# Exploring a nanobody's interface with a PaaI family thioesterase

The target is a PaaI family thioesterase from Myxococcota.

Target sequence: MWIEDMQPKMSLFRLPYSAKLVGNPDTGVLHGGAITALLDGASGAAVFASLEEFVPIATLDLRIDYLRPAEPNRDVLARAHCYKMARNVAFTRAVAYHDDESNPIAHSVGTFMISTKTGSIK

Starting nanobody, numbered sequentially along the chain: QVQLVESGGGSVQAGGSLRLSCAASGQISDFFLVGWFRQAPGKEREGVAALIPDLDKPYYADSVKGRFTVSLDNAKNTVYLQMNSLKPEDTALYYCAAVTPAEYRGVGPEDMAYWGQGTQVTVSA

Predicted structure:
């Protein structure tokens, strides 16, 4: 997968279609885990792009609504947005789609831990 | 097969300056993150400065903010680290490192997919 676009609170990733990612070889439909990885990657990138500090992040939670299978032989795009940033936690939403965000394959909402410098106390 | 090659290391007195270069064989714009890490003797490798090429957005460790500047020259496919007001504590082996979007899961040393050989920086009191 690669970056299609980046903005300070937004990422757009592309997952190229690959036979290696197929979940059902009879239909050519991608494995749900490939869509999960795409959404998590795009969401984490949007969070890190929102930061001003060189600090680690980690996924705390990612909830995904799978709405329909990805079509065989088509790339999948994921647009993620970091819509809220607290001290130690960032919040994201993302959509996976082929060519039209209003016709999504999946939606996600995510929560990411941000390792921050809090000194020797809370 | 991406290769990263550092240059510009050397010895300087405290207060001095050095400029490190990292030349890449592949397109730097294909990376999610490209940056500089360092390892002093007996210490773990740590992040120094990095940037997101797509945004030209820099990040700095607290210990180097205001003294170091990371930058990208797309025409030369090269990332630079300008190091000013050097301190003996900056003495280390400096590495260029990068991660692609496909491999990205974090920004620490353990998360980088490609590493250069390192260039030594020595700062005497």
């Amino acid at each position: 997968m690669w970056i299609e676009d980046m903005q300070p609170k937004m990422s757009l990733f592309r997952l190229p279609y690959s036979a290696k990612l197929v979940g059902n070889p009879d239909t050519g439909v991608l494995h749900g885990g490939a869509i999960t990885a795409l959404l998590d990657g795009a969401s984490g990138a949007a969070v890190f792009a929102s930061l001003e500090e060189f600090v680690p992040i980690a996924t705390l939670d990612l909830r995904i609504d799978y709405l329909r299978p990805a079509e065989p032989n088509r790339d999948v795009l994921a647009r993620a947005h970091c819509y809220k940033m607290a001290r130690n936690v960032a919040f994201t939403r993302a959509v996976a789609y082929h060519d039209d965000e209003s016709n999504p394959i999946a939606h996600s909402v995510g929560t990411f831990m941000i390792s921050t410098k809090t000194g020797s106390i809370k | 097969q991406v290769q990263l090659v550092e240059s510009g290391g050397g010895s300087v007195q405290a207060g001095g300056s050095l400029r490190l270069s990292c030349a890449a064989s592949g397109q730097i714009s294909d990376f999610f993150l490209v940056g500089w890490f360092r390892q002093a003797p007996g210490k773990e490798r740590e992040g120094v400065a990095a940037l997101i090429p797509d945004l030209d957005k820099p990040y700095y460790a607290d210990s180097v903010k205001g003294r170091f500047t990371v930058s990208l020259d797309n025409a030369k496919n090269t990332v630079y680290l300008q190091m000013n007001s050097l301190k003996p504590e900056d003495t280390a082996l400096y590495y260029c490192a990068a991660v692609t979007p496909a491999e990205y899961r974090g920004v620490g040393p353990e998360d980088m997919a490609y590493w250069g050989q390192g260039t030594q920086v020595t700062v005497s009191a």

Every structure and every effect on binding described here is a computational prediction, not a measurement.

## 1. Positions 102 and 105

The first candidate has proline in place of Ala102 and lysine in place of Arg105, both in the nanobody's CDR3 loop. The pair is predicted to strengthen binding and becomes the incumbent, the design to beat. The contacts do not explain why: Ala102 only grazes target Met1, and Arg105 and both new residues lack any lasting contact.

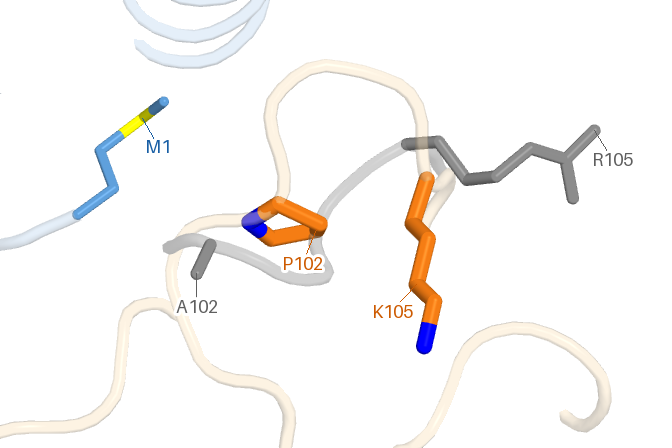
Proline in place of Ala102 and lysine in place of Arg105, with target Met1; old side chains are gray, new ones orange and target residues blue. These views use one predicted model apiece and draw its polar contacts as dashes; a bond that most other predictions lack is treated as absent in the text.

## 2. Positions 33 and 54

Phenylalanine in place of Leu33 in CDR1, with methionine in place of Asp54 in CDR2, is computed to be strongly unfavorable. Position 33 keeps target Phe48 and adds Phe54, while position 54 keeps target Met6 and adds Ile3. Touching more of the target evidently does not guarantee a better fit, and the incumbent stays.

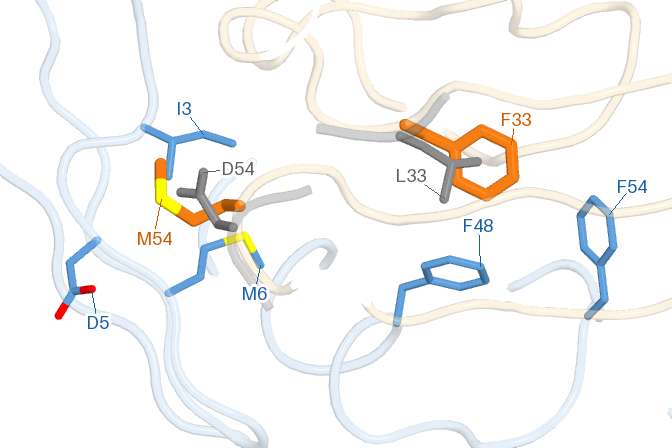
Phenylalanine at 33 and methionine at 54, with target Ile3, Met6, Phe48 and Phe54.

## 3. Positions 55 and 101

With tyrosine in place of Leu55 in CDR2 and methionine in place of Pro101 in CDR3, the nanobody is less likely to bind, by the model. Tyr55 trades target Gln7 for Ala49, and Met101 adds target Met1 to proline's partners, Trp2, Ile3 and Phe13. Binder Phe32 and Ile52 lose target Phe48 and Ala49 respectively, so the larger residues may disturb neighboring packing.

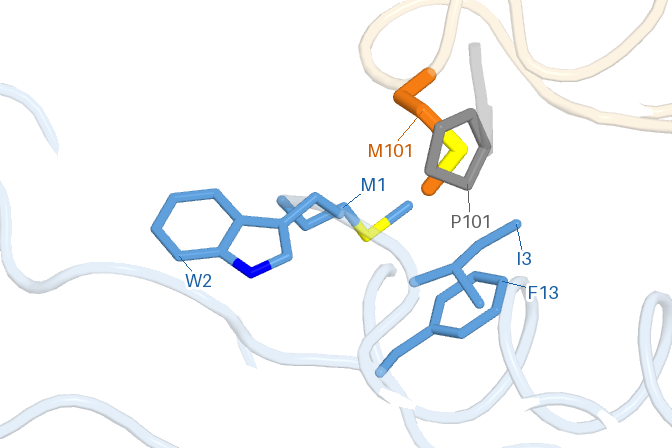
Methionine in place of Pro101, with target Met1, Trp2, Ile3 and Phe13.

## 4. Positions 104 and 108

CDR3 receives phenylalanine in place of Tyr104 and arginine in place of Gly108. The result is computed to be favorable, and both substitutions carry forward.

In the outgoing incumbent, Tyr104 has no stable partner, whereas Phe104 rests against target Gly44, Ala45 and Ile57. That nonpolar patch plausibly suits a ring without a hydroxyl. Gly108 only brushes target Ile121, while arginine lies against target Pro56 and hydrogen-bonds to the backbone of Lys122. Either substitution could account for the gain.

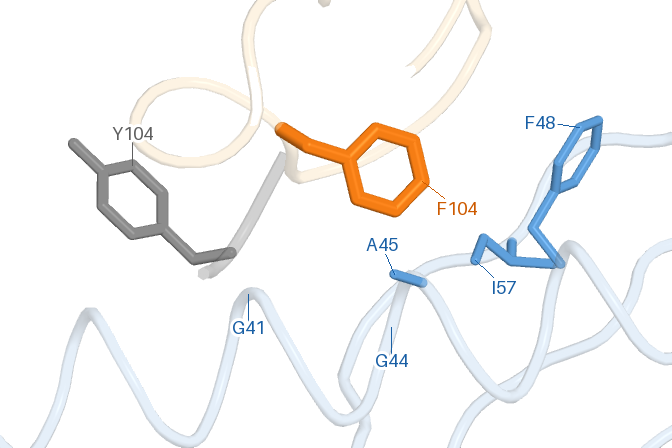
Phenylalanine in place of Tyr104 near target Gly44, Ala45 and Ile57, with the old binder laid onto the new pose.

## 5. Positions 59 and 109

Leucine in place of Tyr59 in CDR2, with asparagine in place of Pro109 in CDR3, is predicted to weaken binding. Leucine still meets target Phe48, Leu51, Glu52 and Phe54, but cannot make tyrosine's hydrogen bonds to the backbone of Phe48 and Leu51. Asn109 gives up proline's contact with target Lys122, and binder Lys57 loses its salt bridge to target Glu52.

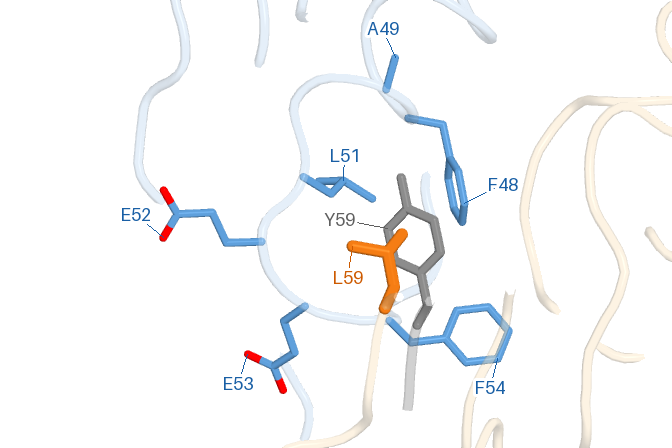
Leucine in place of Tyr59, with target Phe48, Leu51, Glu52 and Phe54.

## 6. Positions 55 and 57

This candidate puts serine in place of Leu55 and tyrosine in place of Lys57, and the model finds it much less likely to bind. Neither new CDR2 residue holds on to the target. Gone are leucine's packing against target Met6 and Gln7, lysine's hydrogen bonds to the target backbone at Ala49 and Leu51, and its salt bridge to Glu52.

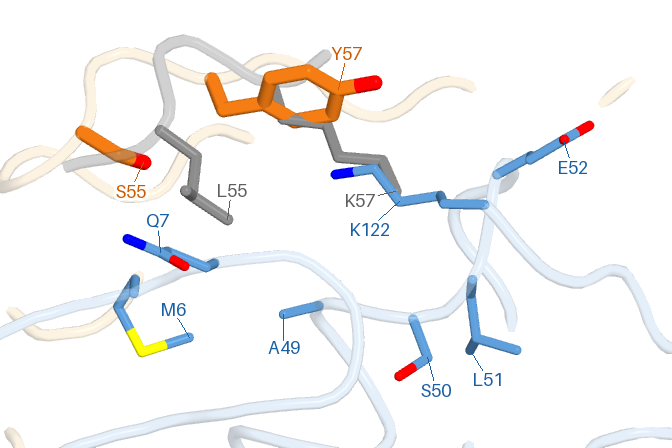
Serine at 55 and tyrosine at 57, with target Met6, Gln7, Ala49, Leu51 and Glu52.

## 7. Positions 52 and 104

Arginine in place of Ile52 in CDR2, with lysine in place of Phe104, is computed to be highly unfavorable. The model cannot place this nanobody reliably, so its contacts are unknown. In the incumbent, Ile52 covers target Phe48 and Ala49, and Phe104 covers its own nonpolar patch. Burying a charge at either site would probably be costly.

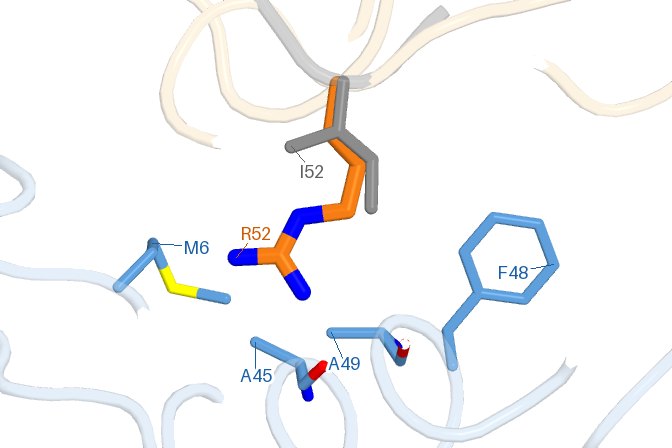
Arginine in place of Ile52 near target Phe48 and Ala49, with the variant laid onto the earlier design's pose.

## 8. Positions 104 and 108

Next come isoleucine in place of Phe104 and lysine in place of Arg108, which are predicted to weaken binding sharply. Ile104 keeps target Ala45 and gains Phe13 but leaves Gly44 and Ile57, perhaps because a branched chain covers this surface less well than a flat ring. Lys108 retains target Pro56 without the hydrogen bond to Lys122.

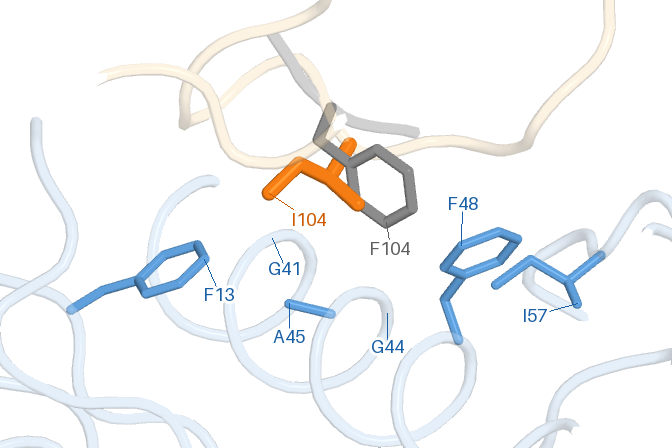
Isoleucine in place of Phe104, with target Phe13, Gly44, Ala45 and Ile57.

## 9. Position 102

Alanine in place of Pro102 restores the starting residue and makes binding more likely, by the model. This candidate becomes the incumbent. Proline by now leans on target Met1, which alanine hardly reaches, so added contact cannot explain the gain. Alanine may instead give CDR3 useful backbone freedom.

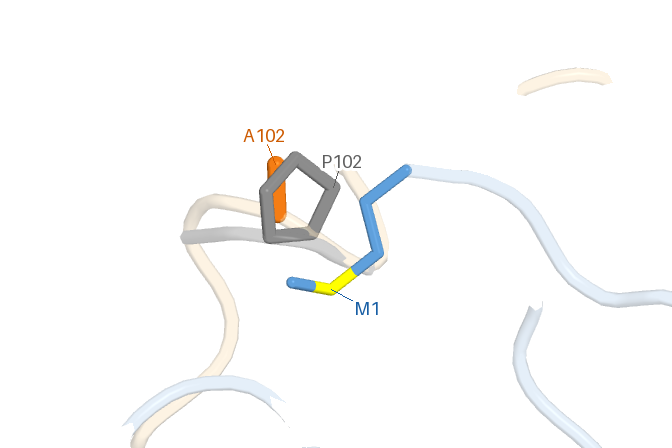
Alanine in place of Pro102, with target Met1.

## 10. Position 57

On its own, phenylalanine in place of Lys57 is predicted to weaken binding greatly. The ring only skims target Leu51, losing the hydrogen bonds to the Ala49 and Leu51 backbone and the salt bridge to Glu52. This substitution isolates the lysine's value, which probably lies in offering a charged amino group to backbone carbonyls and an acidic side chain at once.

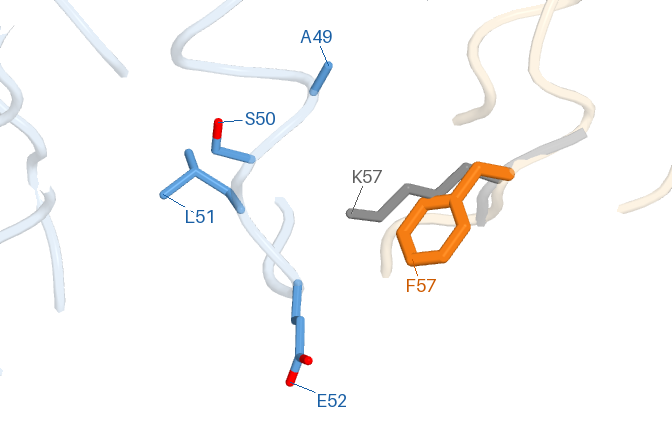
Phenylalanine in place of Lys57, with target Ala49, Ser50, Leu51 and Glu52.

## 11. Positions 54 and 108

Glutamate in place of Asp54 and valine in place of Arg108 leave predicted binding about the same, and the incumbent stays. Glu54 keeps target Ile3 and Met6 but approaches the like charge of Asp5. Val108 keeps target Pro56 and loses Ile121. Arginine therefore seems dispensable, at least in this pairing.

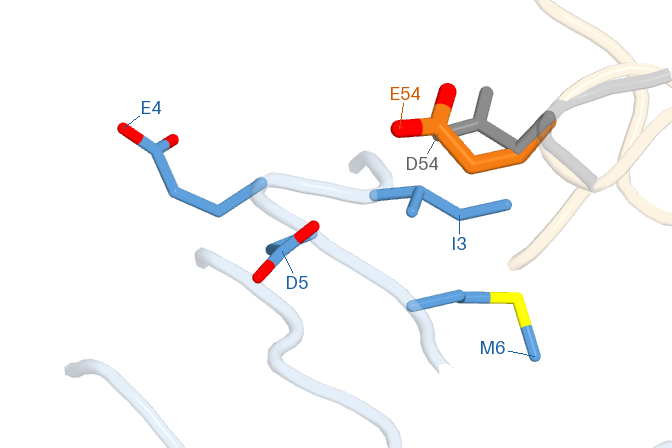
Glutamate in place of Asp54, with target Ile3, Glu4, Asp5 and Met6.

## 12. Positions 33 and 104

A candidate with methionine in place of Leu33 and tyrosine in place of Phe104 is far less likely to bind, by the model. Met33 adds target Phe54 to its Phe48 contact. Tyr104 hydrogen-bonds to the backbone of target Gly44 but loses Ala45 and Ile57. That may be a poor trade, although methionine could share the blame.

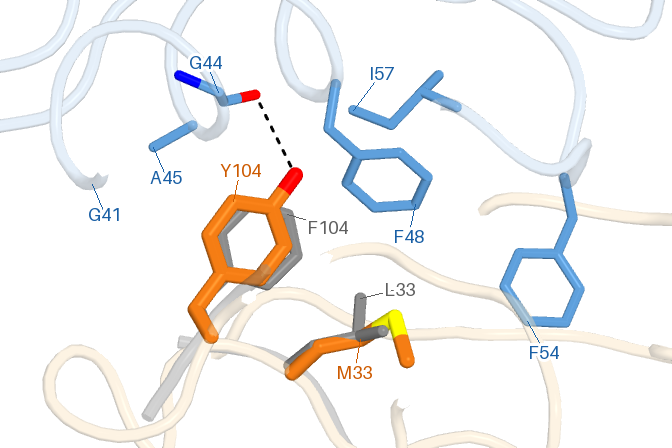
Methionine at 33 and tyrosine at 104, with target Gly44, Ala45, Phe48, Phe54 and Ile57.

## 13. Positions 32 and 106

Tryptophan in place of Phe32 in CDR1, with serine in place of Gly106 in CDR3, is computed to be very unfavorable. The larger ring keeps target Ile3, Ala45 and Phe48 but exchanges Met6 for Phe13. Position 106 remains at the fringe of target Ile57. These modest shifts do not readily explain so large an effect.

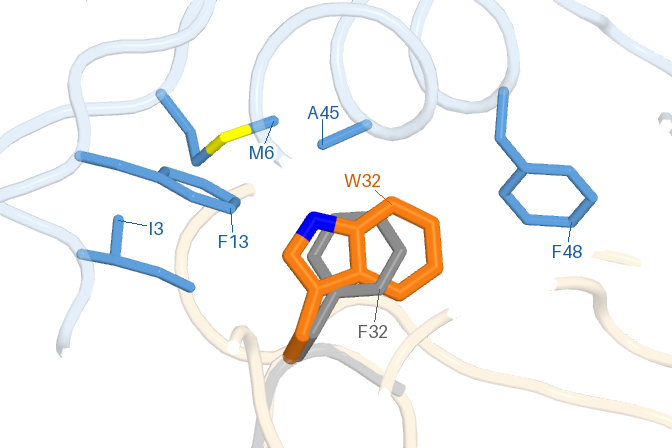
Tryptophan in place of Phe32, with target Ile3, Met6, Phe13, Ala45 and Phe48.

## 14. Positions 32 and 59

Here tryptophan in place of Phe32 accompanies phenylalanine in place of Tyr59, and binding is predicted to weaken severely. Trp32 makes the same exchange as before. Lacking a hydroxyl, Phe59 loses the hydrogen bond to the backbone of target Phe48, and its packing moves from Glu52 to Glu53. Tryptophan is a suspect in both candidates, but neither tests it alone.

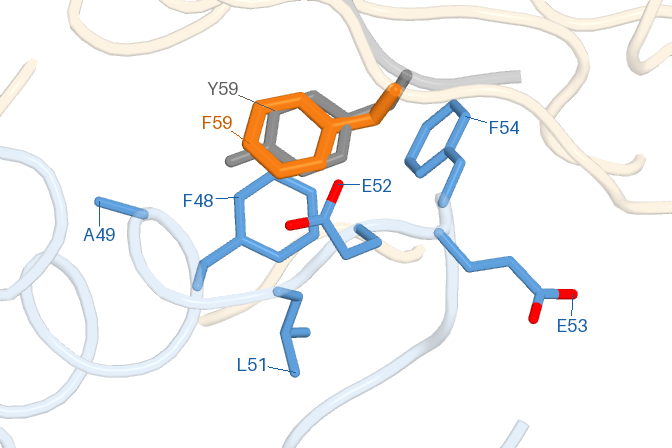
Phenylalanine in place of Tyr59, with target Phe48, Leu51, Glu52, Glu53 and Phe54.

## 15. Positions 32 and 50

With leucine in place of Phe32 and arginine in place of Ala50 in CDR2, binding becomes much less likely, by the model. No dependable bound arrangement emerges. The incumbent's Ala50 sits against target Phe54, where a long, charged side chain may not fit. Leucine may also be too small to span target Ile3, Met6, Ala45 and Phe48.

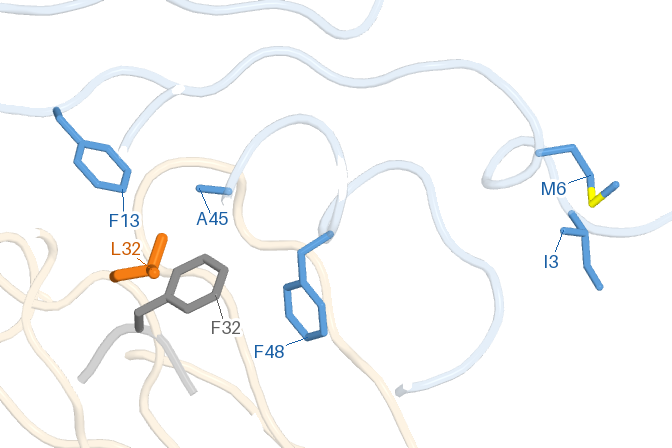
Leucine in place of Phe32, with target Ile3, Met6, Ala45 and Phe48.

## 16. Positions 55 and 106

Phenylalanine in place of both Leu55 and Gly106 is computed to be strongly unfavorable. Phe55 leaves target Gln7 for Ile3 and Asp5 while keeping Met6, and Phe106 reaches target Ile57 and Ala58. Meanwhile, binder Asp54 loses target Ile3 and Met6, and binder Ile52 loses target Ala49, which suggests that the added bulk displaces CDR2.

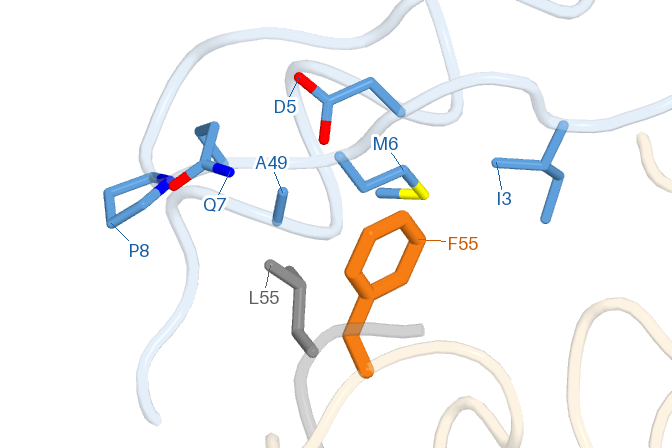
Phenylalanine in place of Leu55, with target Ile3, Asp5, Met6 and Gln7.

## 17. Positions 59 and 106

Valine in place of Tyr59 and isoleucine in place of Gly106 are together predicted to weaken binding greatly. Valine loses the hydrogen bond to target Phe48 and the packing against Leu51 and Glu52. The salt bridges from binder Lys57 and Lys65 to target Glu52 and Glu53 also vanish. Ile106 reaches target Ala58, but may strain a loop that favors glycine.

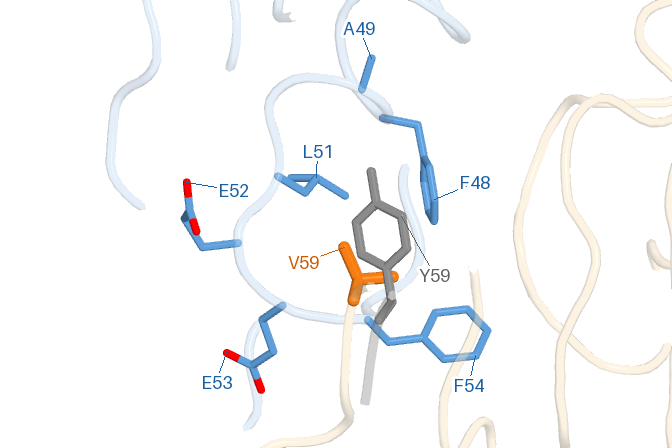
Valine in place of Tyr59, with target Phe48, Leu51, Glu52, Glu53 and Phe54.

## 18. Position 31

Leucine in place of Phe31 in CDR1 is computed to be roughly neutral, so the incumbent stays. Both side chains make only glancing contact with target Ile3, consistent with a position at the edge of the interface.

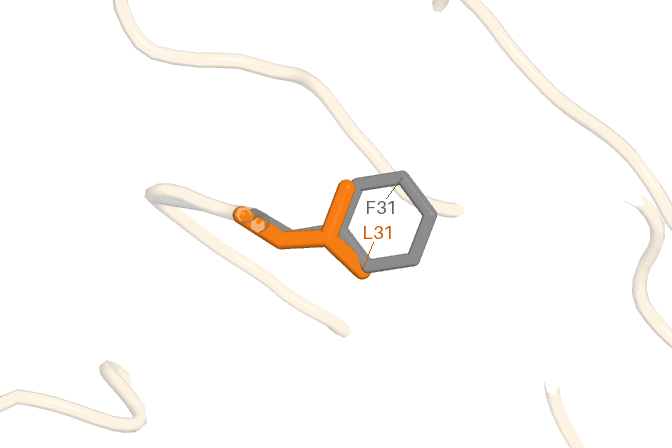
Leucine in place of Phe31, with no target residue close enough to be drawn.

## What this target wants from a binder

The best design is candidate 9, which is predicted to bind far better than the start. It carries phenylalanine in place of Tyr104, lysine in place of Arg105 and arginine in place of Gly108, and its interface is modelled with confidence.

Final sequence: QVQLVESGGGSVQAGGSLRLSCAASGQISDFFLVGWFRQAPGKEREGVAALIPDLDKPYYADSVKGRFTVSLDNAKNTVYLQMNSLKPEDTALYYCAAVTPAEFKGVRPEDMAYWGQGTQVTVSA

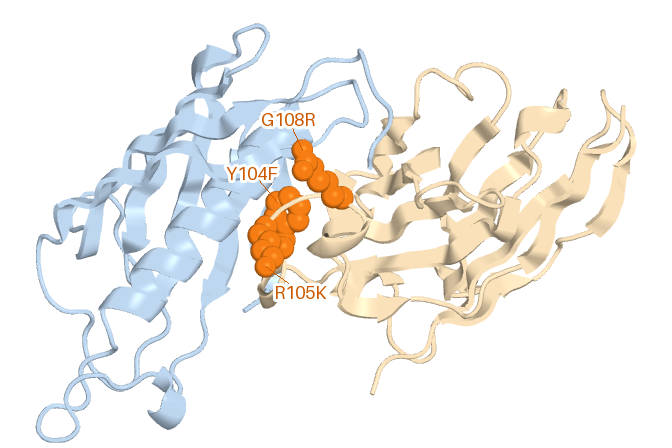
The final complex, with the target pale blue, the binder pale orange and side chains that differ from the start as orange spheres.

The predictions favor a closely fitted nonpolar core. Binder Phe32, Leu33, Ile52 and Val107 surround target Phe48, while binder Ala50 and Val107 meet target Phe54. Phenylalanine appears best suited to position 104, over target Gly44, Ala45 and Ile57. Binder Asp54, Leu55 and Pro101 cover the target's N-terminal region.

Beside that core, they favor specific polar contacts. The clearest case is binder Lys57, which engages the target backbone and Glu52. Binder Tyr59 combines a ring with a hydrogen-bonding hydroxyl, and every candidate replacing it fares worse, though always alongside another substitution. Positions 31 and 108 appear more tolerant.

The predictions argue against removing those polar anchors, putting charges into the nonpolar core, or adding bulk at positions 32, 33, 55 and 106, although most of this evidence comes from paired substitutions. A new contact is seldom worth disturbing those already in place.